A phenylalanine is the most distinctive residue of this site on the ATP synthase epsilon chain from Lawsonella. Its ring belongs to a surface made mostly of strands, with leucine, isoleucine and methionine nearby and polar residues around them. Every structure and binding effect described here is a computer prediction, and none is an experimental finding.

The target sequence is: MADLDVSIVSVDGSVWYGTATSVTSTTVEGEMGILYGRQPILAQMAEDGVVTVHSTDGEFLVFAVSGGFLSCTGANVIVMAEKAMPASDVSLEDVEKKLAALPEDGSGGERAQLRAQIRAAKRLAAA

The starting binder, a 90-residue minibinder, is: HDDGVEISFRVKFPDKDDSLDVKLKVSRRKLRLLLQAIKQMFDEGDDDITISVSVRADDDVVGFEFDIKNEEDLEIFAEKLLRAVRRASQ

Backbone model:
């Protein structure tokens, strides 16, 4: 068996748990791919990041992930973030409206969260 | 202004004869998430770990080495890391 056990969690609770053949993640160093058998990893995620999962059920899942860390030991991949949500829950129109309405300064964290959601929704739509 | 600290980890997995070297630039706000990520790495792993830590802010460096074998050790490690960040940051 060459599967990863993946947990995506945020401060607000568990977002997704399942098994996957691959995971990709936006880190501060760039995009990173994770396959079974990889050496241990602890990486800092981008503030406006996207995590993709190819599940063992054959689904392609995408998550907006804002501010956090990804760790991998053995077959276990854990994404721990300030905010995370499935791309399928994103209303692109609503998020783009919110982003346009934010003040130019003083909203950096919220702006990054909305950017992550836009990027995740677009990634899912392009699949 | 930017109040982040540089944290270097060397994590050893004695049972696997393997190690991980990591350097992170972490704001104080993200320390709790970092500690949660380390906790999950330990909880999901099969092995005890030895972790060497170096925290740098400006010219100050604070370091320590610690063995994590159980949940209580994780709590002590968290206190040591937070103290090291505070000392390095003055």
């Amino acid at each position: 068996m060459a599967d990863l056990d993946v947990s995506i969690v945020s401060v607000d609770g568990s977002v997704w748990y399942g098994t996957a053949t691959s995971v990709t993640s936006t880190t501060v160093e760039g995009e990173m791919g994770i396959l079974y058998g990889r050496q241990p990893i602890l990486a800092q995620m981008a503030e406006d990041g996207v995590v993709t999962v190819h599940s063992t059920d054959g689904e392609f899942l995408v998550f907006a992930v804002s501010g956090g860390f990804l760790s991998c030991t053995g077959a276990n991949v854990i994404v721990m973030a300030e905010k995370a949500m499935p791309a399928s829950d994103v209303s692109l129109e609503d998020v783009e409206k919110k982003l346009a309405a934010l003040p130019e300064d003083g909203s950096g964290g919220e702006r990054a969260q909305l950017r992550a959601q836009i990027r995740a929704a677009k990634r899912l739509a392009a699949a | 202004h930017d109040d982040g600290v540089e944290i270097s980890f060397r994590v050893k997995f004695p049972d696997k004869d393997d190690s991980l070297d990591v350097k992170l630039k972490v704001s104080r706000r993200k320390l709790r998430l970092l500690l949660q990520a380390i906790k999950q790495m330990f909880d999901e792993g099969d092995d005890d770990i030895t972790i060497s830590v170096s925290v740098r802010a400006d010219d100050d460096v604070v370091g320590f080495e610690f063995d994590i074998k159980n949940e209580e050790d994780l709590e002590i490690f968290a206190e040591k890391l937070l103290r090291a960040v505070r000392r390095a940051s003055q």

That phenylalanine is target F69. The binder's first helix crosses it with K30, L33 and L34, then continues past target M80, I78 and T73. From the binder's strands, F13 and L20 meet target P40, and K25 makes a backbone hydrogen bond to target Q44. Each variant is made from the best design so far, the incumbent, and compared with it. Substitutions always refer to the binder.

E44I leaves the binder's predicted hold on the target about as it was. Binder E44, in the loop after the first helix, makes a backbone hydrogen bond to target N76 and lies against both N76 and I78. Isoleucine keeps only the packing with N76. Elsewhere, binder L24 and M41 gain contacts with target Q44 and S71 respectively, and binder K30 shifts from target F69 toward E82. Gains and losses may cancel, and the starting design remains the incumbent.

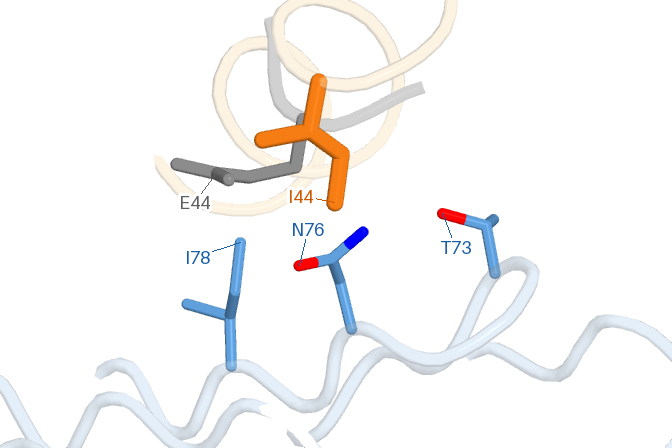
E44I beside target T73, N76 and I78, with the old side chain gray, the new one orange and the target's residues blue. Throughout, dashed lines are the polar contacts of just the one model drawn; the description keeps to bonds found in a majority of the models.

The E44Q variant is predicted to be about as good a binder as the incumbent. Glutamine has glutamate's shape without its charge, and it still hydrogen-bonds to target N76 and rests against N76 and I78. Binder L24 gains target Q44 and F69, while K30 again leaves the ring. The charge at position 44 seems dispensable here, and the incumbent stays.

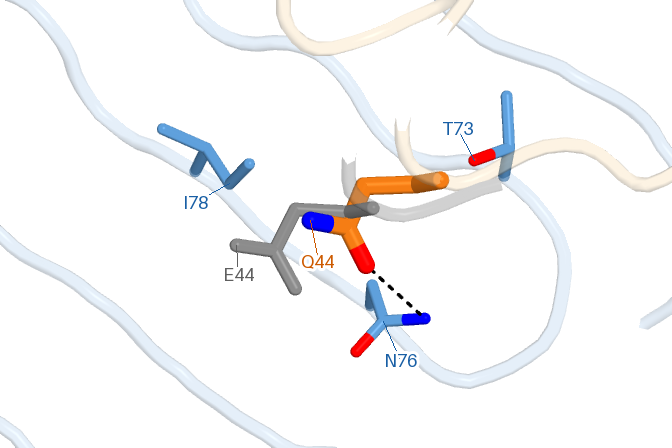
E44Q with target T73, N76 and I78.

For L33N, modelled binding is far weaker than the incumbent's. Binder L33, on the first helix, nestles against target F69, A81 and E82. With asparagine, no reliable bound arrangement emerges. The likely reason is that an amide gives up water to enter such a place, and neither a phenyl ring nor a methyl group can replace the lost hydrogen bonds. Leucine stays.

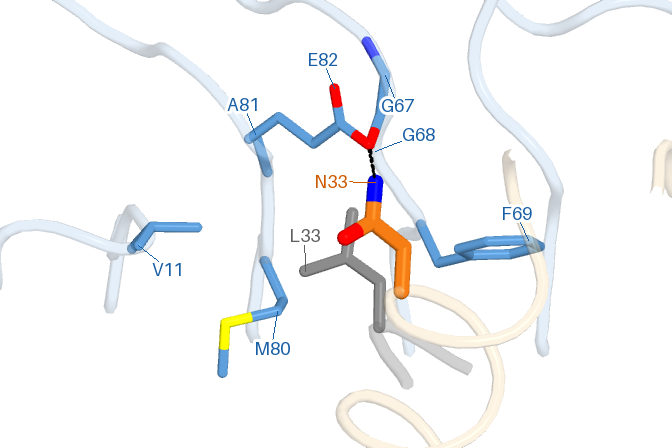
L33N with target residues including F69, M80, A81 and E82.

There is reason to expect that K30Q/Q40E makes binding stronger. Both positions are on the first helix. Binder Q30 gives up the lysine's salt bridges with target E47 and E82 but still touches F69, and binder E40 lies on target I78 and M80 as the glutamine did. Binder L24 also gains target Q44 and F69. Those salt bridges are apparently expendable, perhaps because exposed charges are already well served by water. Neither substitution can be credited alone, and the pair enters the new incumbent.

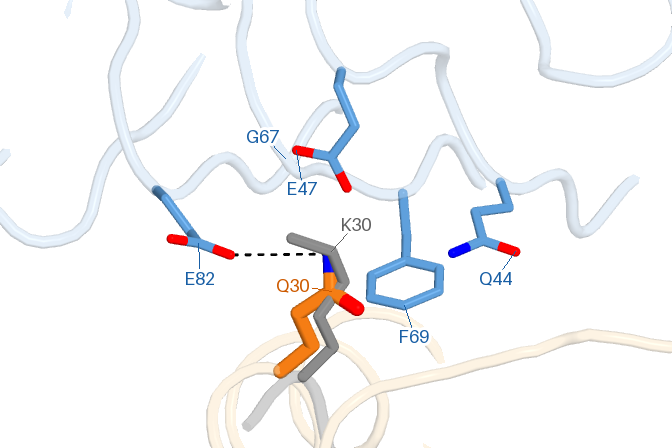
K30Q with target Q44, E47, G67, F69 and E82.

On this background, E44I loosens the predicted hold. The incumbent's glutamate touches and hydrogen-bonds to target N76, whereas isoleucine leaves N76 for target T73. A hydrocarbon side chain may be a poor match for these polar neighbors, though the earlier tie shows that any cost depends on context. The substitution is not kept.

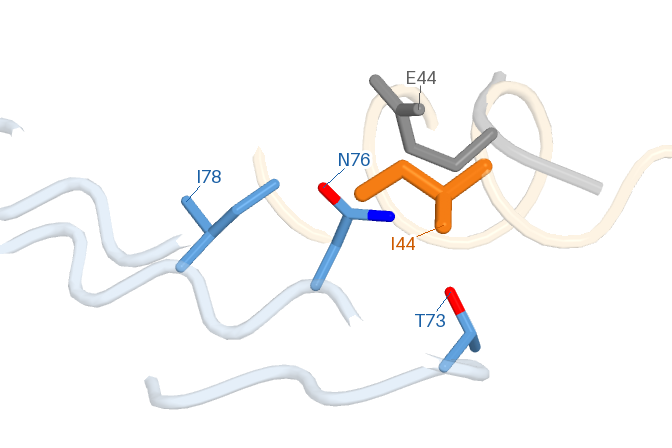
E44I with target T73, N76 and I78.

The F13L variant is computed to be a worse binder than the incumbent. Position 13, on the binder's first strand, contacts target P40 with either side chain, so a change of partner cannot explain the result. Aromatic rings stack well on proline, and leucine plausibly covers it less well. Phenylalanine stays.

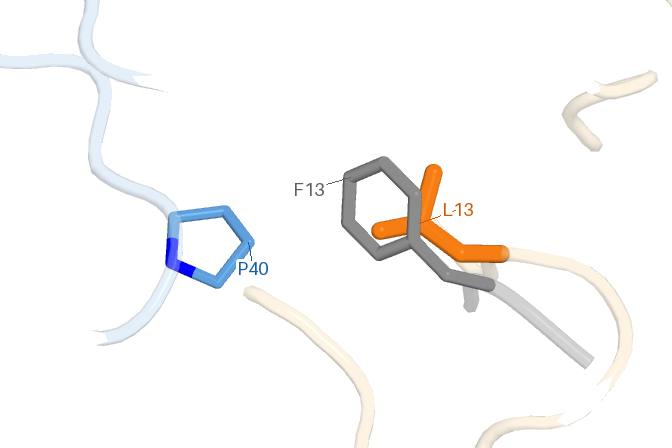
F13L with target P40.

Next is Q36W/E44L, whose predicted binding is weaker than the incumbent's. On the helix, binder W36 keeps the contact with target M80 and reaches target V9. In the loop, binder L44 touches target N76 and I78 but lacks the hydrogen bond to N76. Added hydrophobic contact is therefore no guarantee of improvement. Either substitution could be responsible, and both are dropped.

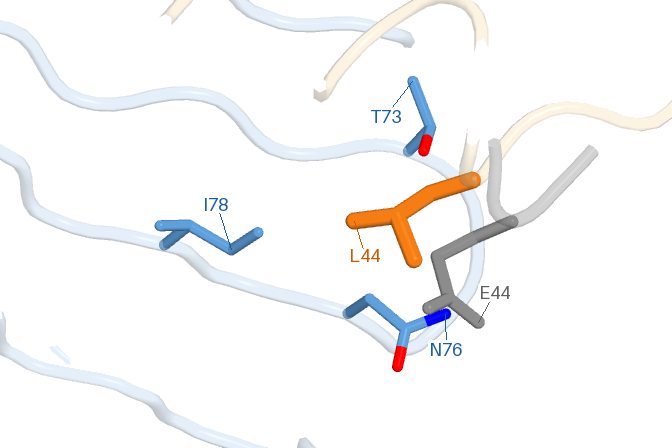
E44L, from Q36W/E44L, with target T73, N76 and I78.

F13I/V22L/M41I can be expected to make binding far weaker. In the incumbent, binder F13 meets target P40, V22 on the second strand meets target L42, and M41 on the helix meets target T73. The variant cannot be placed on the target with confidence. All three replacements are hydrophobic, which suggests that shape matters: a ring is lost, a valine grows, and a flexible chain becomes branched. Their effects cannot be separated, and none is kept.

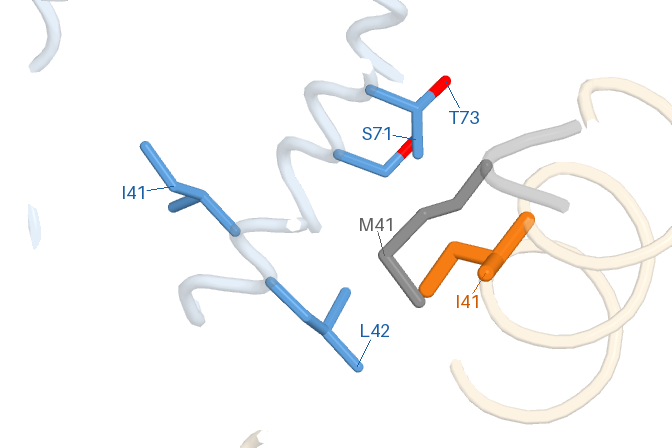
M41I, from F13I/V22L/M41I, with target I41, L42, S71 and T73.

E44G leaves the modelled hold much as it was. Glycine has no side chain to lay against target N76, yet it hydrogen-bonds to that residue through its backbone. The main chain can apparently do this loop position's job here. With no gain, the incumbent stands.

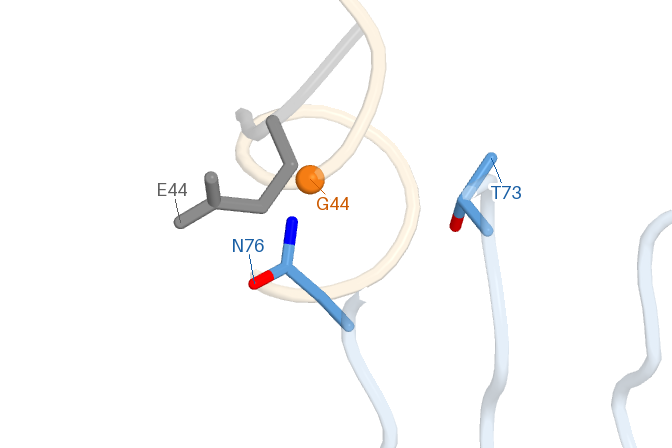
E44G with target T73 and N76.

The L34V/E44S variant is predicted to bind the target worse than the incumbent does. Binder L34, on the helix, spans target L42 and F69, and the shorter valine reaches only F69. Binder S44 touches target N76 without hydrogen-bonding to it. Either loss might account for the outcome, and both substitutions are set aside.

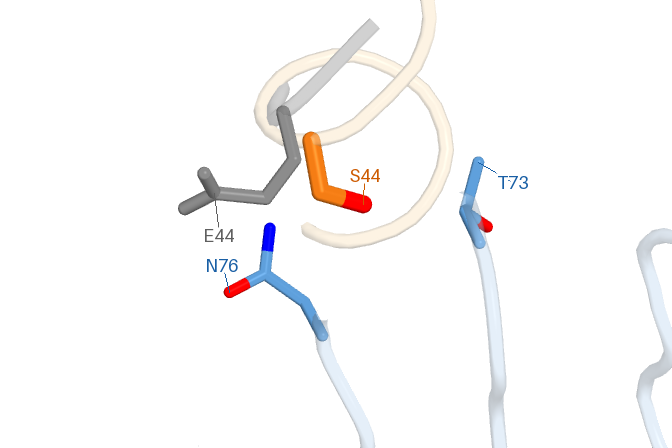
E44S, from L34V/E44S, with target T73 and N76.

With Q36N, computed binding is stronger than the incumbent's. The amide at this helix position is shortened by one methylene and still lies against target M80. The contacts offer no explanation, although a shorter side chain may have less freedom to lose on binding. N36 is carried forward.

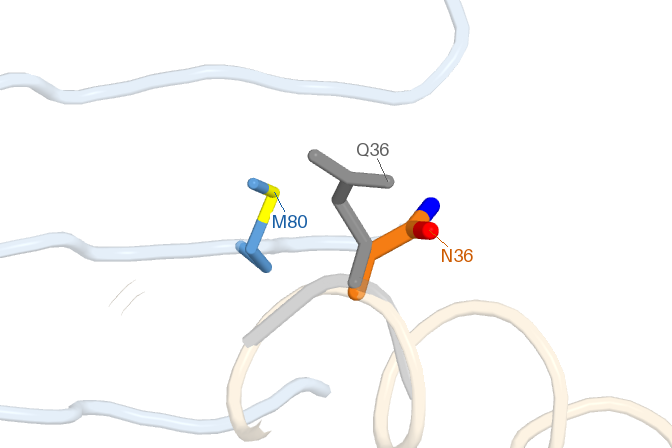
Q36N with target M80.

R10K, on the binder's first strand, is expected to strengthen binding. Neither arginine nor lysine makes a persistent contact with the target, and the positive charge is preserved. Any effect is presumably indirect, and its cause is not visible at the interface. K10 joins the incumbent.

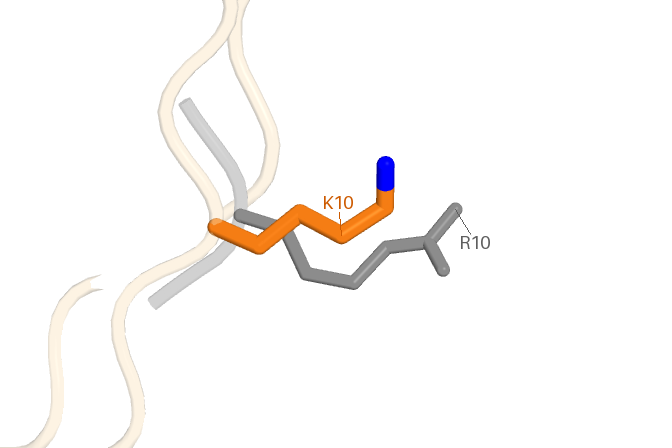
R10K, with no target residue close enough to be drawn.

L34N makes the predicted hold far looser. The leucine that bridges target L42 and F69 becomes a polar residue of similar size, and the model finds no convincing way to seat the binder. As at position 33, an amide probably cannot be accommodated among nonpolar groups. Asparagine also favors a helix less than leucine does. L34 stays.

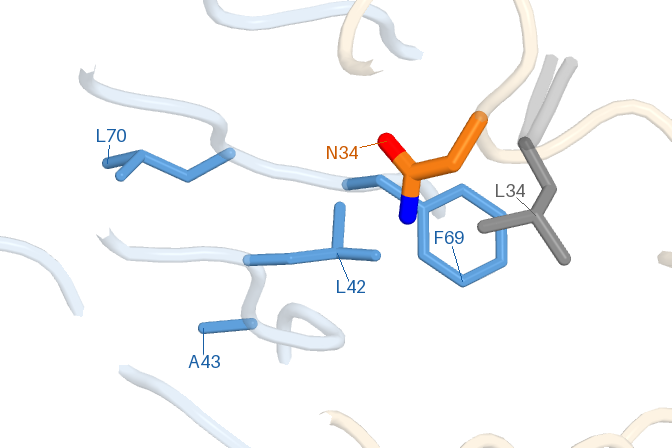
L34N, laid onto the earlier design's pose, with target L42, A43, F69 and L70.

E44I, now in a design that also carries N36 and K10, gives a worse predicted binder than the incumbent. This time neither glutamate nor isoleucine touches the target consistently. The variant even gains contacts elsewhere: binder F9 meets target L42, binder Q30 hydrogen-bonds to target Q44, and binder M41 makes a backbone hydrogen bond to target T73. These changes do not explain the decline, and E44 is retained.

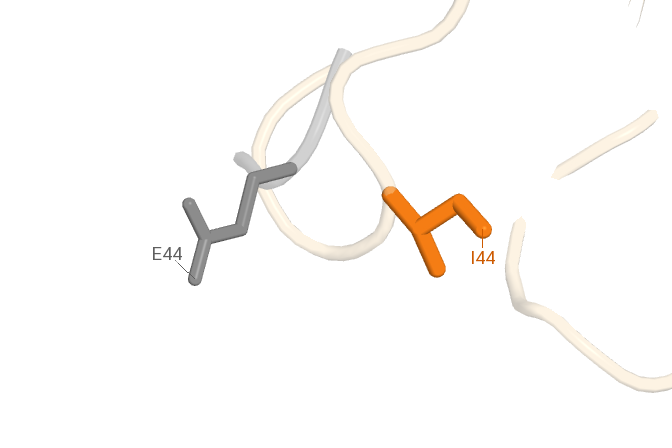
E44I, with no target residue near enough to be shown.

For D21N/S27K/V62E, modelled binding is stronger than the incumbent's. Positions 21 and 27 lie on the binder's second strand and position 62 on its fourth, and none has a lasting target contact before or after. The substitutions alter the binder's charge distribution and might act through that or through its fold, but no one of them can be singled out. All three are carried forward.

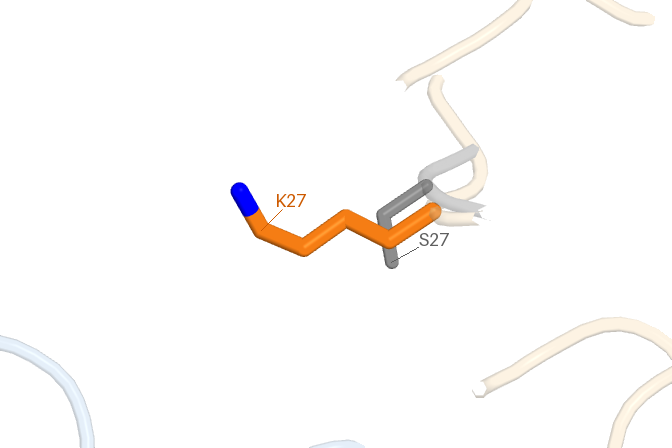
S27K, from D21N/S27K/V62E, with no target residue within drawing range.

In this new incumbent, there is reason to expect that E44I weakens binding. The glutamate rests against target N76, while isoleucine finds no regular partner. Farther away, binder F13 loses target T73 and binder L20 loses target P40, which suggests a shift in how the binder sits. The substitution is rejected.

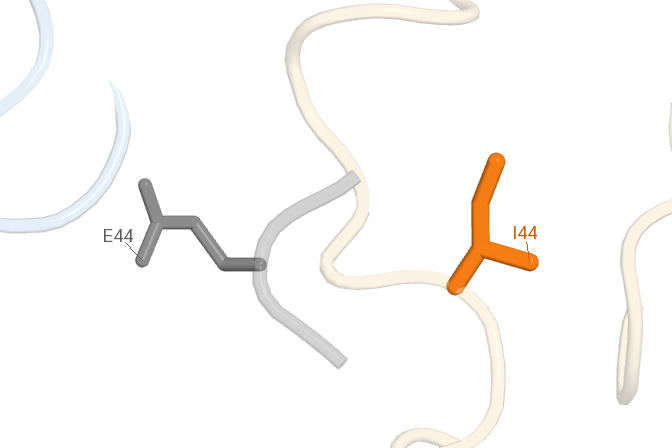
E44I, with the old binder laid onto the new pose and no target residue close enough to be drawn.

L20M/R29M/E40A leaves the predicted hold far looser than the incumbent's. On the second strand, binder M20 keeps the leucine's contacts with target P40, I41 and L42. On the helix, binder M29 loses the arginine's salt bridge with target E82 and only grazes that residue, while binder A40 keeps target I78 but no longer reaches M80. Binder F13, D18 and L34 also lose target T73, P40 and L42, respectively. The lost salt bridge and reduced packing are plausible causes, but the substitutions are tested only together. None is kept.

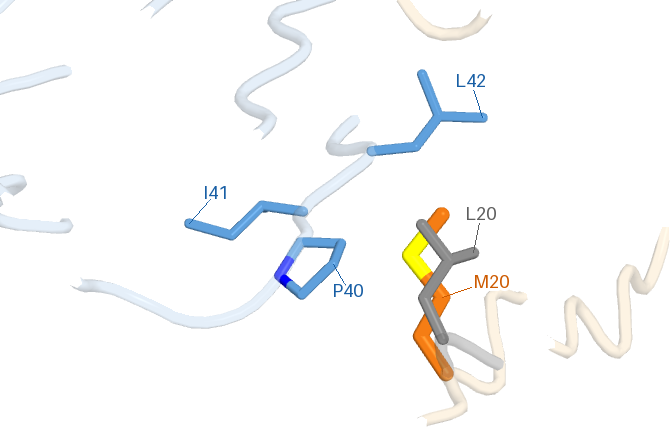
L20M, from L20M/R29M/E40A, with target P40, I41 and L42.

The best design overall thus carries R10K/D21N/S27K/K30Q/Q36N/Q40E/V62E. It is predicted to bind far better than the starting design, and its interface is modelled with confidence.

Its sequence is: HDDGVEISFKVKFPDKDDSLNVKLKVKRRQLRLLLNAIKEMFDEGDDDITISVSVRADDDVEGFEFDIKNEEDLEIFAEKLLRAVRRASQ

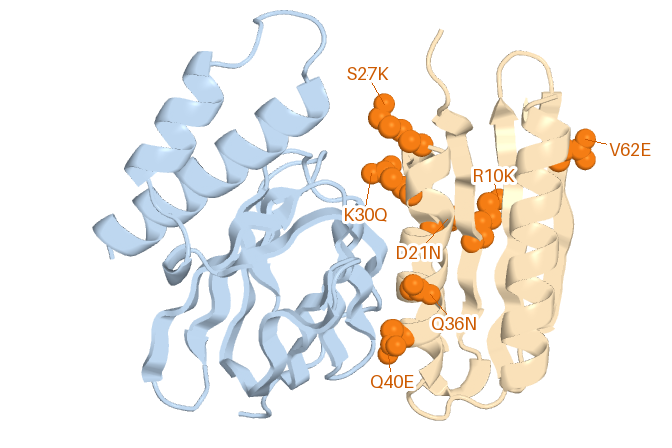
The whole final complex, with the target pale blue, the binder pale orange and the side chains that differ from the start as orange spheres.

For this target, the predictions favor a hydrophobic center over F69, L42 and M80. Binder L33 and L34 are the clearest requirements, and asparagine is to be avoided at both. Binder L20, V22, L24, V26, A37 and M41 extend this nonpolar surface, and phenylalanine is preferred to leucine at binder position 13, over target P40. Backbone hydrogen bonds from binder K25, A37 and M41 to target Q44, S71 and T73, respectively, accompany the packing.

Around that center, the predictions favor polar side chains: asparagine at binder position 36 beside target M80 and, as a pair, glutamine at 30 and glutamate at 40. Binder R29, paired with target E82, is worth keeping, though its contribution is not isolated. At binder position 44, near target N76, glutamate serves, glutamine and glycine are tolerated where tried, and isoleucine is best avoided. Positions away from the interface can also improve predicted binding, whereas adding hydrophobic bulk at its edge brings no predicted gain.